# Nanobody recognition of GABARAPL2

The target is gamma-aminobutyric acid receptor-associated protein-like 2 (GABARAPL2).

Target sequence: MKWAFKEEHSLESRCQESSKIRSKYPDRIPVVVEKAPKSSIQDIDKRKFLVPSDLTVAQFMYIIRKRIQLPPEKAMFLFVNKVLPTTSSTMGAIYEEHKDEDGFLYIAYSGENTFGN

Starting nanobody, numbered sequentially along its chain: QVQLQESGGGLVQPGGSLRLSCAASGFNFSHSLMSWVRQAPEKGLEWVSTIYEDGDEIYYKDSVKGRFTVSRDNAKNTLYLQMNSLKPEDAAQYYCARTVGNDDDPKDPIILLRGQGTQVTVSS

Structure prediction before any mutation:
């Protein structure tokens, strides 16, 4: 996936930012959230989130749904490395397994249960 | 089990002061971003202040800046709001909240948890 956050910020800048956050606030998970390619779901107005490590994936999905004002009858899926994460997992566990080389966790959201089609 | 309990509201005259407290339990308070929000009937829910985990970054709504002071005691799992120079416009139900924010906009946090609130009434 082509992340707008990575295109707008150099690797050095992203590494410095994530490192600063993690050293000062070690329980915060720096997350970048972007809409999956070709999804018709609503755009998000904020891309970058600092979430507590004990927040579950299910709770984070609720946050994203609220941010995009998604009606309760509409489906939304989160993807980490193109795979649906277990919703009972903590964001801390997902971060340790899937963090990018720049120290951010990248999550795509979609209205479809398949990535990028 | 996870709870926020606000206290310290009451009736005060314009120009008066109140100190709100919020007792937290059931989550890691010292590692949590905390906010005060308030609700008056005609305005809906309104953000007031955000304080970072160690108290080193603090943000206020412009209309309360200089009059309100947020603080926290992580050893006691307690959030405080000192409200001075109160105006009729400050009258509301005040809620303590555990929030999620981002570095781009600490003045627009997302509420994870809030208490039942404490009423602040300002009248002459």
């Amino acid at each position: 996936m082509k992340w707008a956050f990575k295109e707008e910020h150099s690797l050095e800048s992203r590494c410095q930012e994530s490192s600063k956050i993690r050293s000062k606030y070690p329980d915060r998970i720096p997350v970048v959230v972007e809409k999956a390619p070709k999804s018709s779901i609503q755009d998000i107005d904020k891309r970058k989130f600092l979430v507590p490590s004990d927040l579950t994936v299910a709770q984070f999905m609720y946050i994203i749904r609220k941010r995009i004002q998604l009606p309760p009858e509409k489906a939304m899926f989160l993807f980490v490395n193109k795979v649906l994460p277990t919703t009972s997992s903590t964001m801390g566990a997902i971060y340790e397994e899937h963090k990018d080389e720049d120290g951010f966790l990248y999550i795509a959201y979609s209205g479809e249960n398949t990535f990028g089609n | 089990q996870v709870q926020l309990q606000e206290s310290g509201g009451g009736l005060v005259q314009p120009g008066g002061s109140l100190r709100l407290s919020c007792a937290a339990s059931g989550f890691n308070f010292s590692h949590s971003l905390m906010s005060w929000v308030r609700q008056a009937p005609e305005k809906g829910l309104e953000w007031v202040s955000t304080i970072y985990e160690d108290g080193d970054e603090i943000y206020y709504k412009d209309s309360v800046k200089g009059r309100f002071t947020v603080s926290r005691d992580n050893a006691k799992n307690t959030l405080y709001l000192q409200m001075n120079s109160l105006k009729p416009e400050d009258a509301a139900q005040y809620y303590c909240a555990r929030t999620v924010g981002n570095d781009d906009d600490p003045k627009d946090p997302i509420i994870l948890l809030r208490g039942q609130g404490t009423q602040v009434t300002v009248s002459s």

All structures and effects on binding described here are computed predictions, not laboratory measurements.

## CDR2 and the acidic stretch of CDR3

The first step makes Tyr52Trp in the binder's CDR2 loop, where the tyrosine rests against target Tyr25 and Arg28. The predicted affinity trails that of the starting design, which remains the baseline, the best design so far. The variant has no reliable placement on the target; the larger indole may fit this spot poorly.

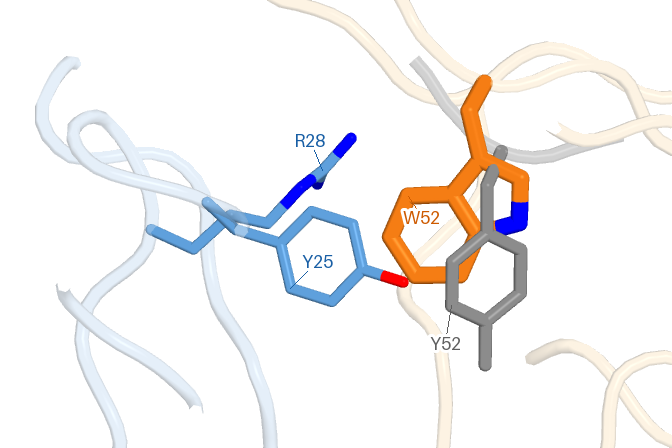
Tyr52Trp beside target Tyr25 and Arg28, with the old side chain gray, the new one orange and target residues blue. In every panel, a dashed line is a polar contact in that particular model; the discussion ignores those that don't recur across predictions.

Asp108Trp replaces a CDR3 aspartate that forms salt bridges with target Lys46 and Arg67. Against the baseline, the change is predicted to give a poorer binder. Its contacts are uncertain, but tryptophan adds bulk and cannot supply the charge that probably suits these basic residues.

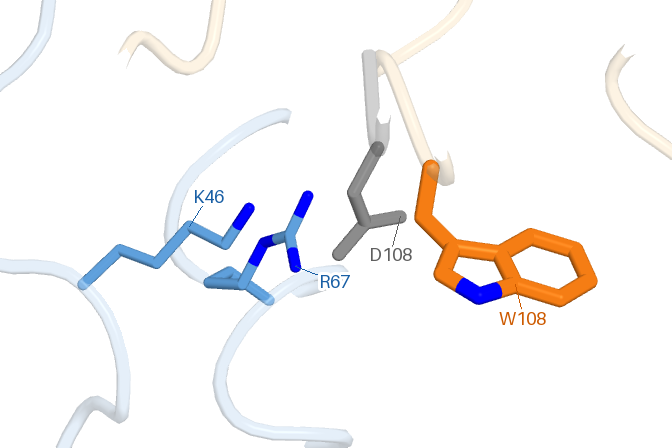
Asp108Trp laid onto the baseline pose, with target Lys46 and Arg67.

The next step combines Asp54Gln, Asp56Asn and Asp108Ile. Binder Asp54 only grazes target Lys24 and Tyr25, binder Asp56 has no steady partner, and binder Asp108 makes the bridges just described. The combination appears to impair binding, and no dependable pose emerges. Lost negative charge is a plausible cause, though no single change can be blamed.

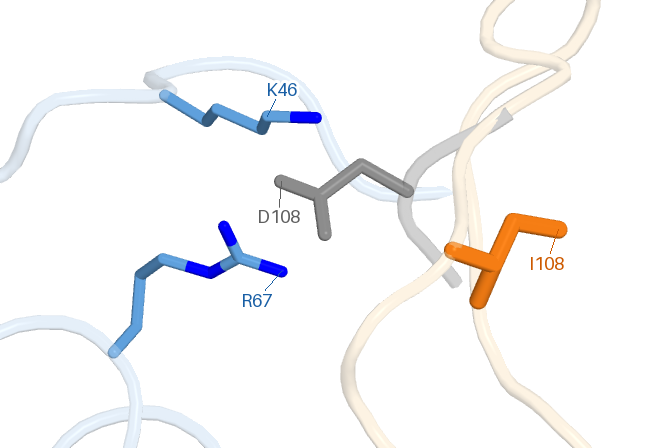
Asp108Ile laid onto the baseline pose, with target Lys46 and Arg67.

## The surface around target Ile63

Leu112Lys alters a CDR3 leucine that lies against target Leu55 and Ile63. After the change, the binder is expected to bind more loosely. Its position is unresolved; a charged amine is probably costly to bury against these hydrocarbon side chains.

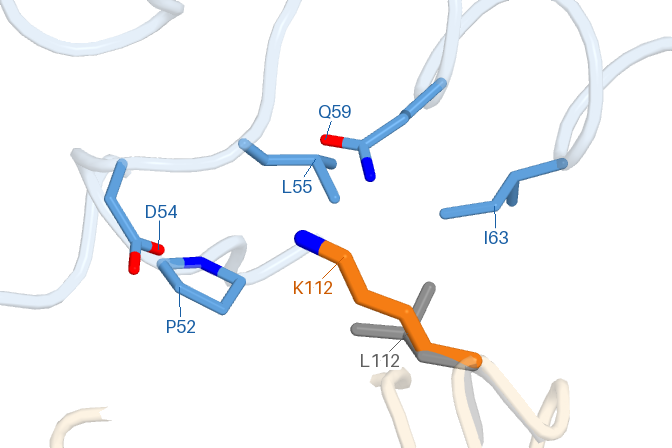
Leu112Lys laid onto the baseline pose, near target Pro52, Leu55 and Ile63.

Ile110Trp replaces a nearby binder residue that nestles against target Phe49, Ile63 and Arg67. The modelled complex appears less stable than the baseline and has no well-defined arrangement. Both side chains are hydrophobic, so size or shape is the likelier problem.

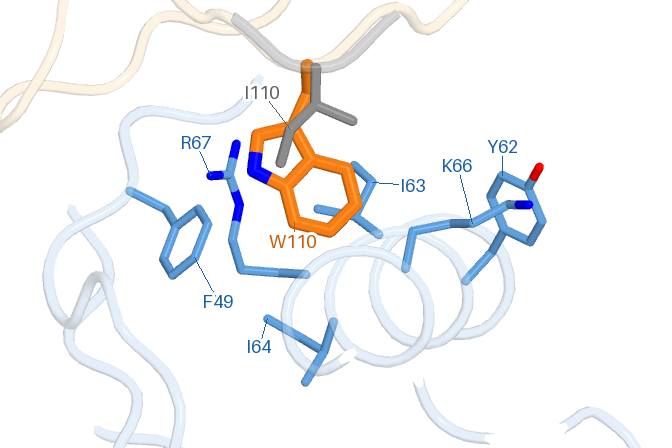
Ile110Trp laid onto the baseline pose, near target Phe49, Tyr62, Ile63 and Arg67.

## The target's Lys24 to Arg28 segment

His31Gly removes a CDR1 side chain that leans on target Asp27. Following the change, predicted binding is enhanced, and Gly31 joins the baseline. The glycine only brushes target Asp27 and Arg28. Elsewhere, binder Val100 reaches target Pro52, and binder Asn102 gains a hydrogen bond to target Arg67. Binder Tyr52, Gly101 and Asp104 lose interactions with target Arg28, Leu50 and Lys48, respectively. Glycine may let the loops settle differently, but this mixed exchange does not clearly explain the gain.

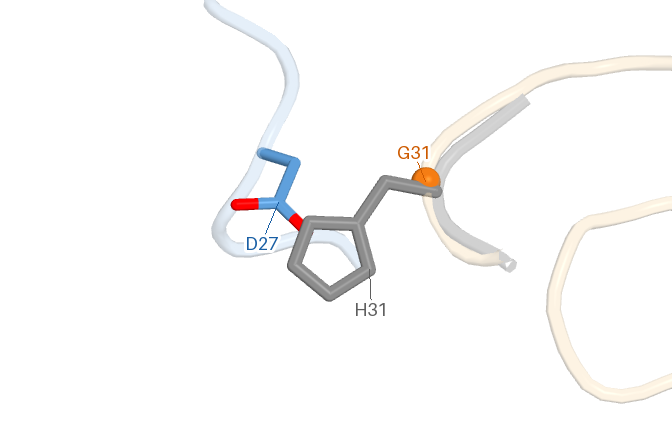
His31Gly beside target Asp27.

Glu53Asp, Glu57Trp and Pro109Tyr come together. Binder Glu53 lies against target Tyr25 and forms a salt bridge with target Arg28, binder Glu57 pairs with target Lys24, and binder Pro109 has no steady contact. The predicted affinity falls far below that of the baseline. No trustworthy pose results. Shortening one acid and removing the other may disrupt their bridges, while losing proline could reshape CDR3.

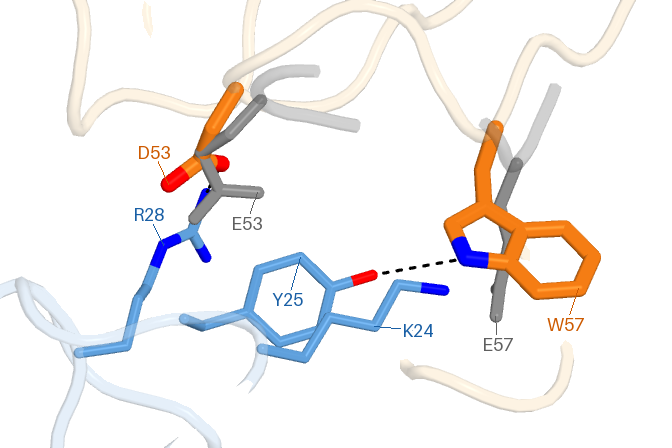
Glu53Asp and Glu57Trp with target Lys24, Tyr25 and Arg28.

Asn28Ile replaces a CDR1 amide that hydrogen-bonds to target Asp27. The change is predicted to leave a weaker binder than the baseline. The new contacts cannot be assigned, but an isoleucine side chain cannot make that bond and probably suits an acidic neighbour poorly.

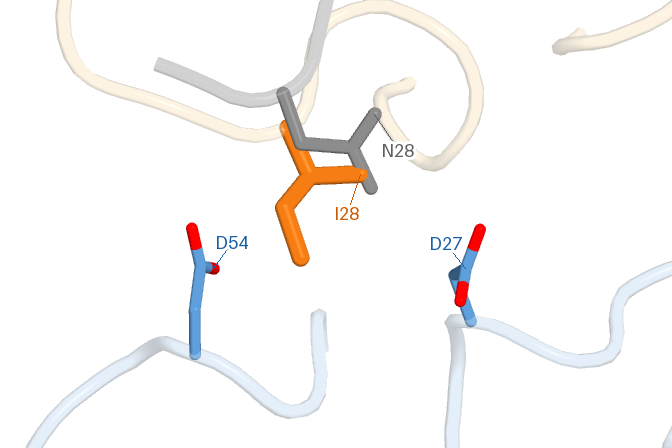
Asn28Ile with target Asp27 and Asp54.

## The target's strand and adjoining hydrophobic patch

The next step joins Asn28Ser, Val100Phe and Asn102Leu. Binder Asn28 bonds to target Asp27, and binder Val100 touches target Pro52 and Ile63. Binder Asn102 lies against target Lys46 and Phe49, hydrogen-bonding to the target's Arg67 and Lys48 backbone. The variant is expected to bind about as before, so the baseline stands. Phe100 spreads across target Phe49, Val51, Pro52 and Ile63, but Ser28 and Leu102 lack the former hydrogen bonds, and binder Ile110 leaves target Arg67. Gains and losses may cancel.

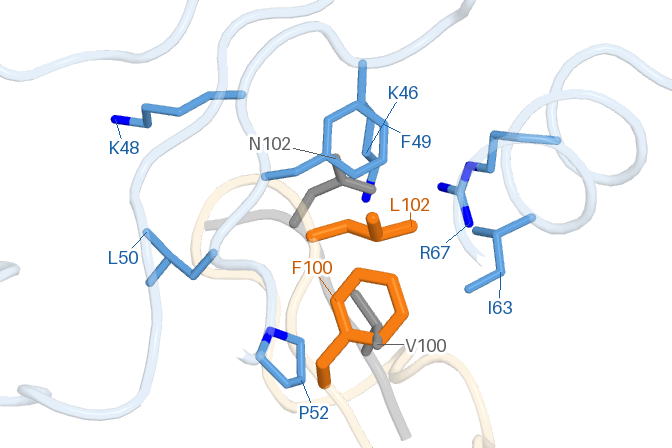
Val100Phe and Asn102Leu near target Lys48, Phe49, Pro52, Ile63 and Arg67.

Leu112Asp returns to the binder leucine that meets target Leu55 and Ile63. The modelled complex appears far less stable than the baseline, with no settled pose. Charges of both signs have now fared badly here, suggesting a need for a nonpolar side chain.

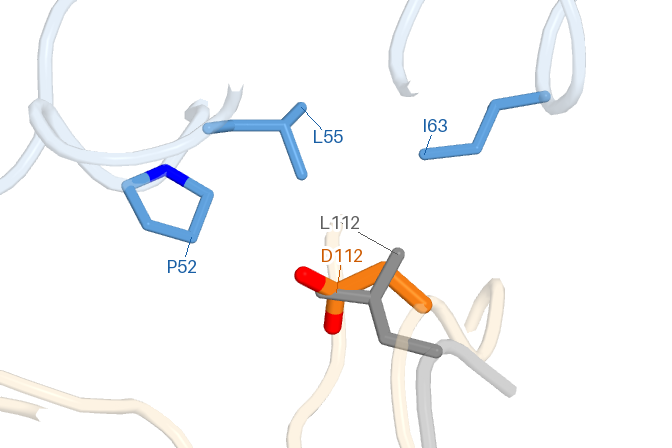
Leu112Asp with target Pro52, Leu55 and Ile63.

Val100Phe is next made alone, replacing the valine beside target Pro52 and Ile63. Predicted binding is enhanced, and the change enters the baseline. The ring keeps those partners and adds target Phe49 and Val51. Binder Gly101 regains its backbone hydrogen bond with target Leu50, and binder Ile110 meets target Phe49. Phenylalanine probably fills the hydrophobic patch more completely. The result also implies that Asn28Ser and Asn102Leu, taken together, offset its benefit in the earlier combination.

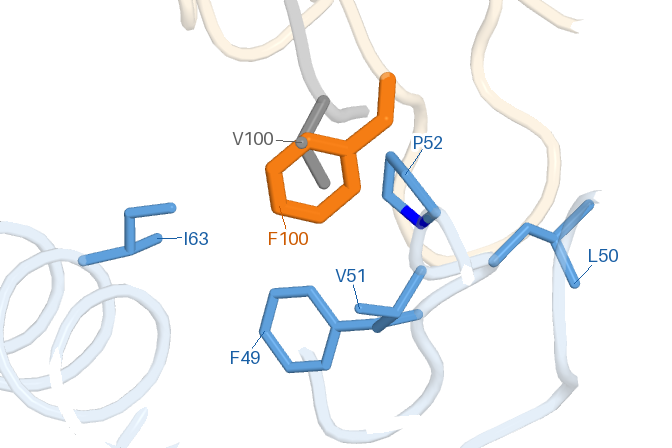
Val100Phe with target Phe49, Leu50, Val51, Pro52 and Ile63.

## Around target Lys46 and Lys48

Asp104Tyr replaces a CDR3 acid that, in this baseline, forms a salt bridge with target Lys48. The predicted affinity roughly equals that of the baseline, and the change is not kept. The tyrosine lies along target Lys46 and Lys48, while binder Gly101, Asp108 and Ile110 lose interactions with target Leu50, Arg67 and Phe49, respectively. Contact between the ring and the lysines' carbon chains may compensate for the losses.

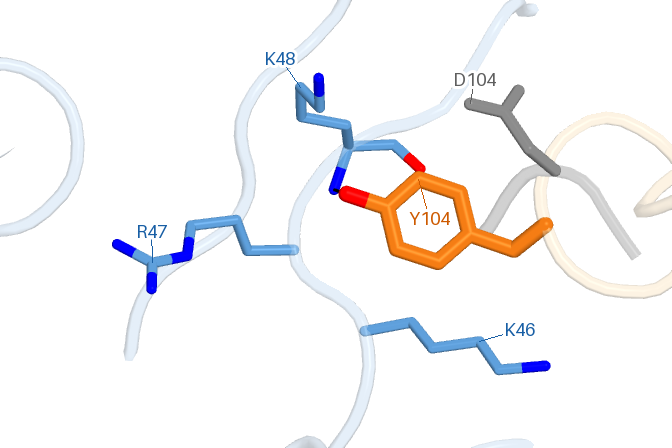
Asp104Tyr with target Lys46, Arg47 and Lys48, the old binder laid onto the new pose.

Tyr52Phe, Asp56Tyr and Asn102Asp follow as one step. In the baseline, binder Tyr52 touches target Tyr25, binder Asp56 now pairs with target Lys24, and binder Asn102 rests against target Lys46 and Lys48. The combination is predicted to give a far better binder and becomes the baseline.

Asp102 forms a salt bridge with target Lys46, whereas Phe52 makes only glancing contact and Tyr56 has no steady partner. The pose shifts, bringing binder Ile110 against target Tyr62. Binder Glu57 and Asp108 lose their bridges to target Lys24 and Arg67, and the backbone bond to target Leu50 disappears. An extra acid facing a basic surface is an attractive explanation, but its share cannot be separated from those of the CDR2 changes.

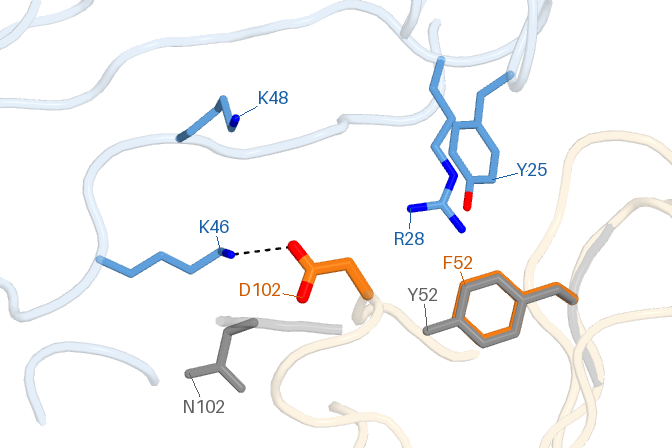
Asn102Asp and Tyr52Phe with target Tyr25, Arg28, Lys46 and Lys48, the old binder laid onto the new pose.

## Around target Asp54, Asp27 and Arg28

Arg98Leu replaces the CDR3 arginine that forms a salt bridge with target Asp54. In the prediction, it appears to impair binding. Leu98 finds no steady partner, and binder Leu112 loses target Leu55. New contacts from binder Asn28 to target Asp54, and from binder Phe52 and Glu57 to target Tyr25, seem insufficient to replace the charge pair.

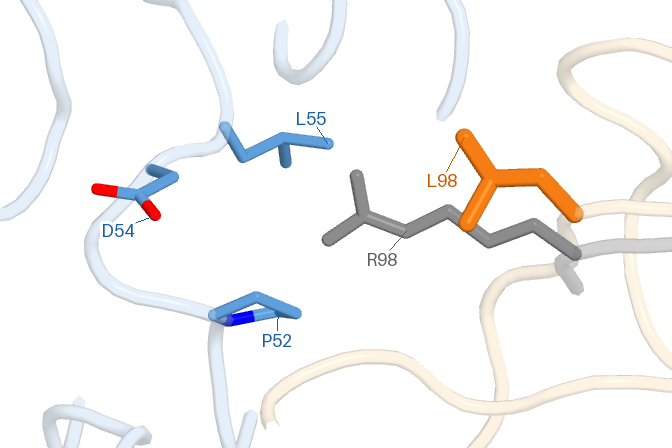
Arg98Leu with target Pro52, Asp54 and Leu55.

Asn28Tyr enlarges a binder residue that now only skims target Asp27 and Asp54. The binder is expected to bind much more loosely. The tyrosine lies against both acids and hydrogen-bonds to target Asp27, while binder Ile110 loses target Tyr62. The local contacts do not explain so large a drop; accommodating the ring may disturb the fit elsewhere.

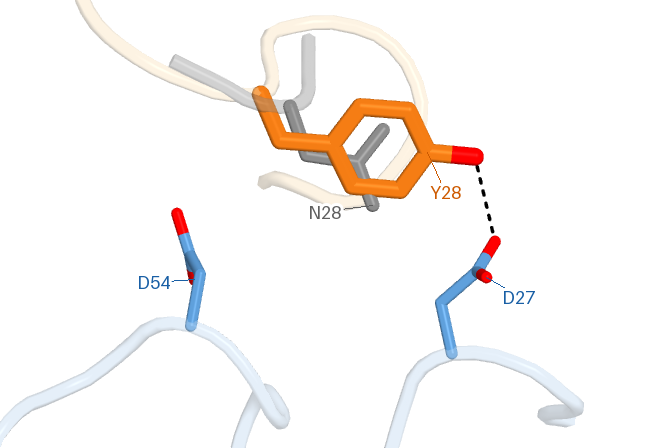
Asn28Tyr with target Asp27 and Asp54.

Phe27Trp, Phe52Met and Asp103Ala are made together. Binder Phe27 grazes target Asp54, binder Phe52 grazes target Tyr25 and Arg28, and binder Asp103 has no steady contact. The modelled complex appears less stable than the baseline. The replacements make essentially the same contacts, which leaves the loss unexplained.

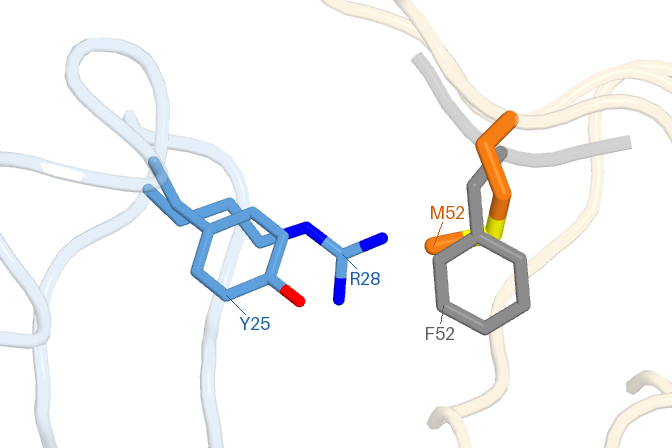
Phe52Met with target Tyr25 and Arg28.

Another step combines Asn28Ile, Arg98Met and Ile110Tyr. Binder Asn28 lightly touches target Asp27 and Asp54, binder Arg98 pairs with the latter, and binder Ile110 sits against target Tyr62 and Ile63. Predicted binding is greatly reduced, and the binder cannot be placed reliably. The changes are not separated here, but the result agrees with earlier losses from isoleucine at 28, a neutral residue at 98 and an aromatic ring at 110.

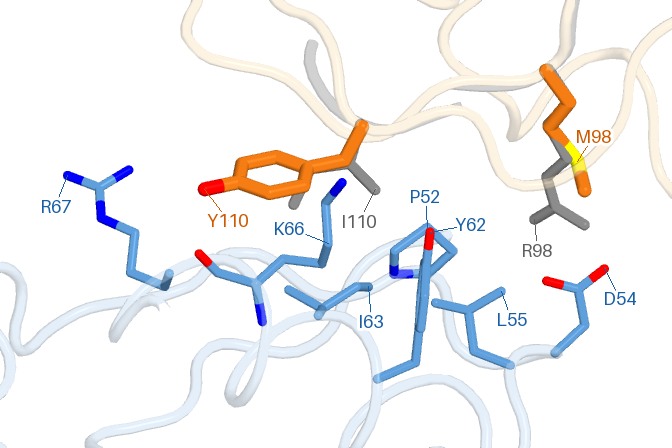
Ile110Tyr and Arg98Met laid onto the baseline pose, near target Asp54, Tyr62 and Ile63.

Ser30Gly, Leu33Asn and Gly101Ala span CDR1 and CDR3. Binder Ser30 and Leu33 brush target Asp27 and Arg28, respectively, and the backbone of binder Gly101 hydrogen-bonds to that arginine. The changes are predicted to impair binding severely. Asn33 bonds to target Arg28 and binder Ile110 reaches target Lys66, but Gly30 and Ala101 have no steady partners. Alanine may restrict a backbone shape that glycine allows, although either CDR1 change could also contribute.

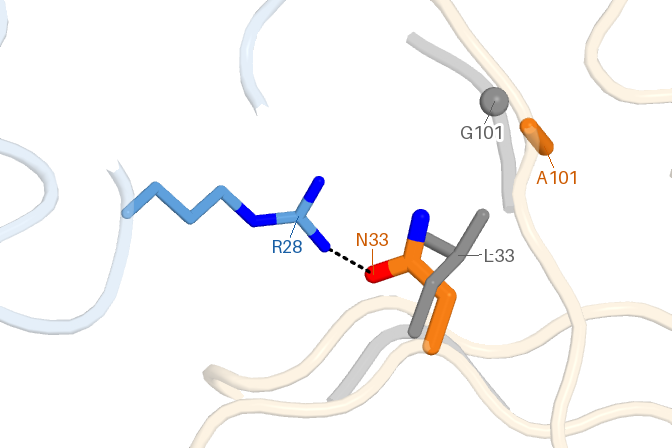
Leu33Asn and Gly101Ala with target Arg28.

## The interface as a whole

The best design of the series carries His31Gly, Tyr52Phe, Asp56Tyr, Val100Phe and Asn102Asp. It is predicted to bind far better than the start, with moderate confidence in the modelled interface.

Final sequence: QVQLQESGGGLVQPGGSLRLSCAASGFNFSGSLMSWVRQAPEKGLEWVSTIFEDGYEIYYKDSVKGRFTVSRDNAKNTLYLQMNSLKPEDAAQYYCARTFGDDDDPKDPIILLRGQGTQVTVSS

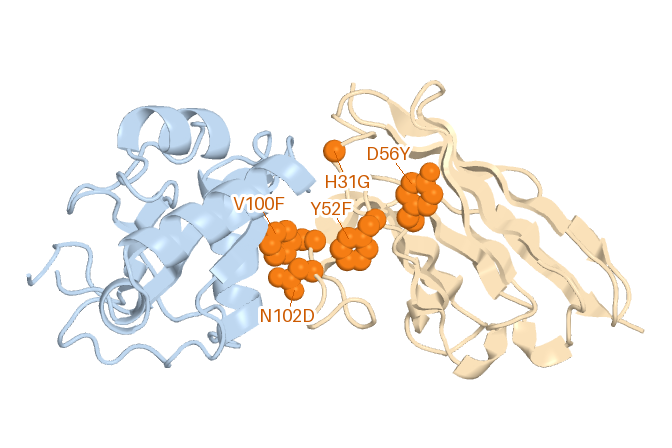
The final complex, with the target pale blue, the binder pale orange and side chains that differ from the start as orange spheres.

The predictions favor an interface carried mainly by CDR3, with a hydrophobic centre. Binder Phe100 covers target Phe49, Val51, Pro52 and Ile63, while binder Ile110 and Leu112 extend the contact to target Tyr62 and Leu55. An aromatic ring suits position 100, whereas aliphatic side chains fare best among those tried at 110 and 112.

Around this centre, they favor complementary charges. Binder Arg98 faces target Asp54, binder Glu53 faces target Arg28, and binder Asp102, Asp104 and Asp105 engage the patch formed by target Lys46 and Arg67. Glycine is preferred to histidine at binder position 31 and may be worth keeping at 101, where the backbone bonds to target Arg28.

The binder changes to avoid are a charge at 112, tryptophan at 52 or 110, bulky replacements for Asn28, and hydrophobic replacements for Arg98 or Asp108. Added contact alone does not ensure better predicted binding, since the new side chain must also suit the rest of the interface.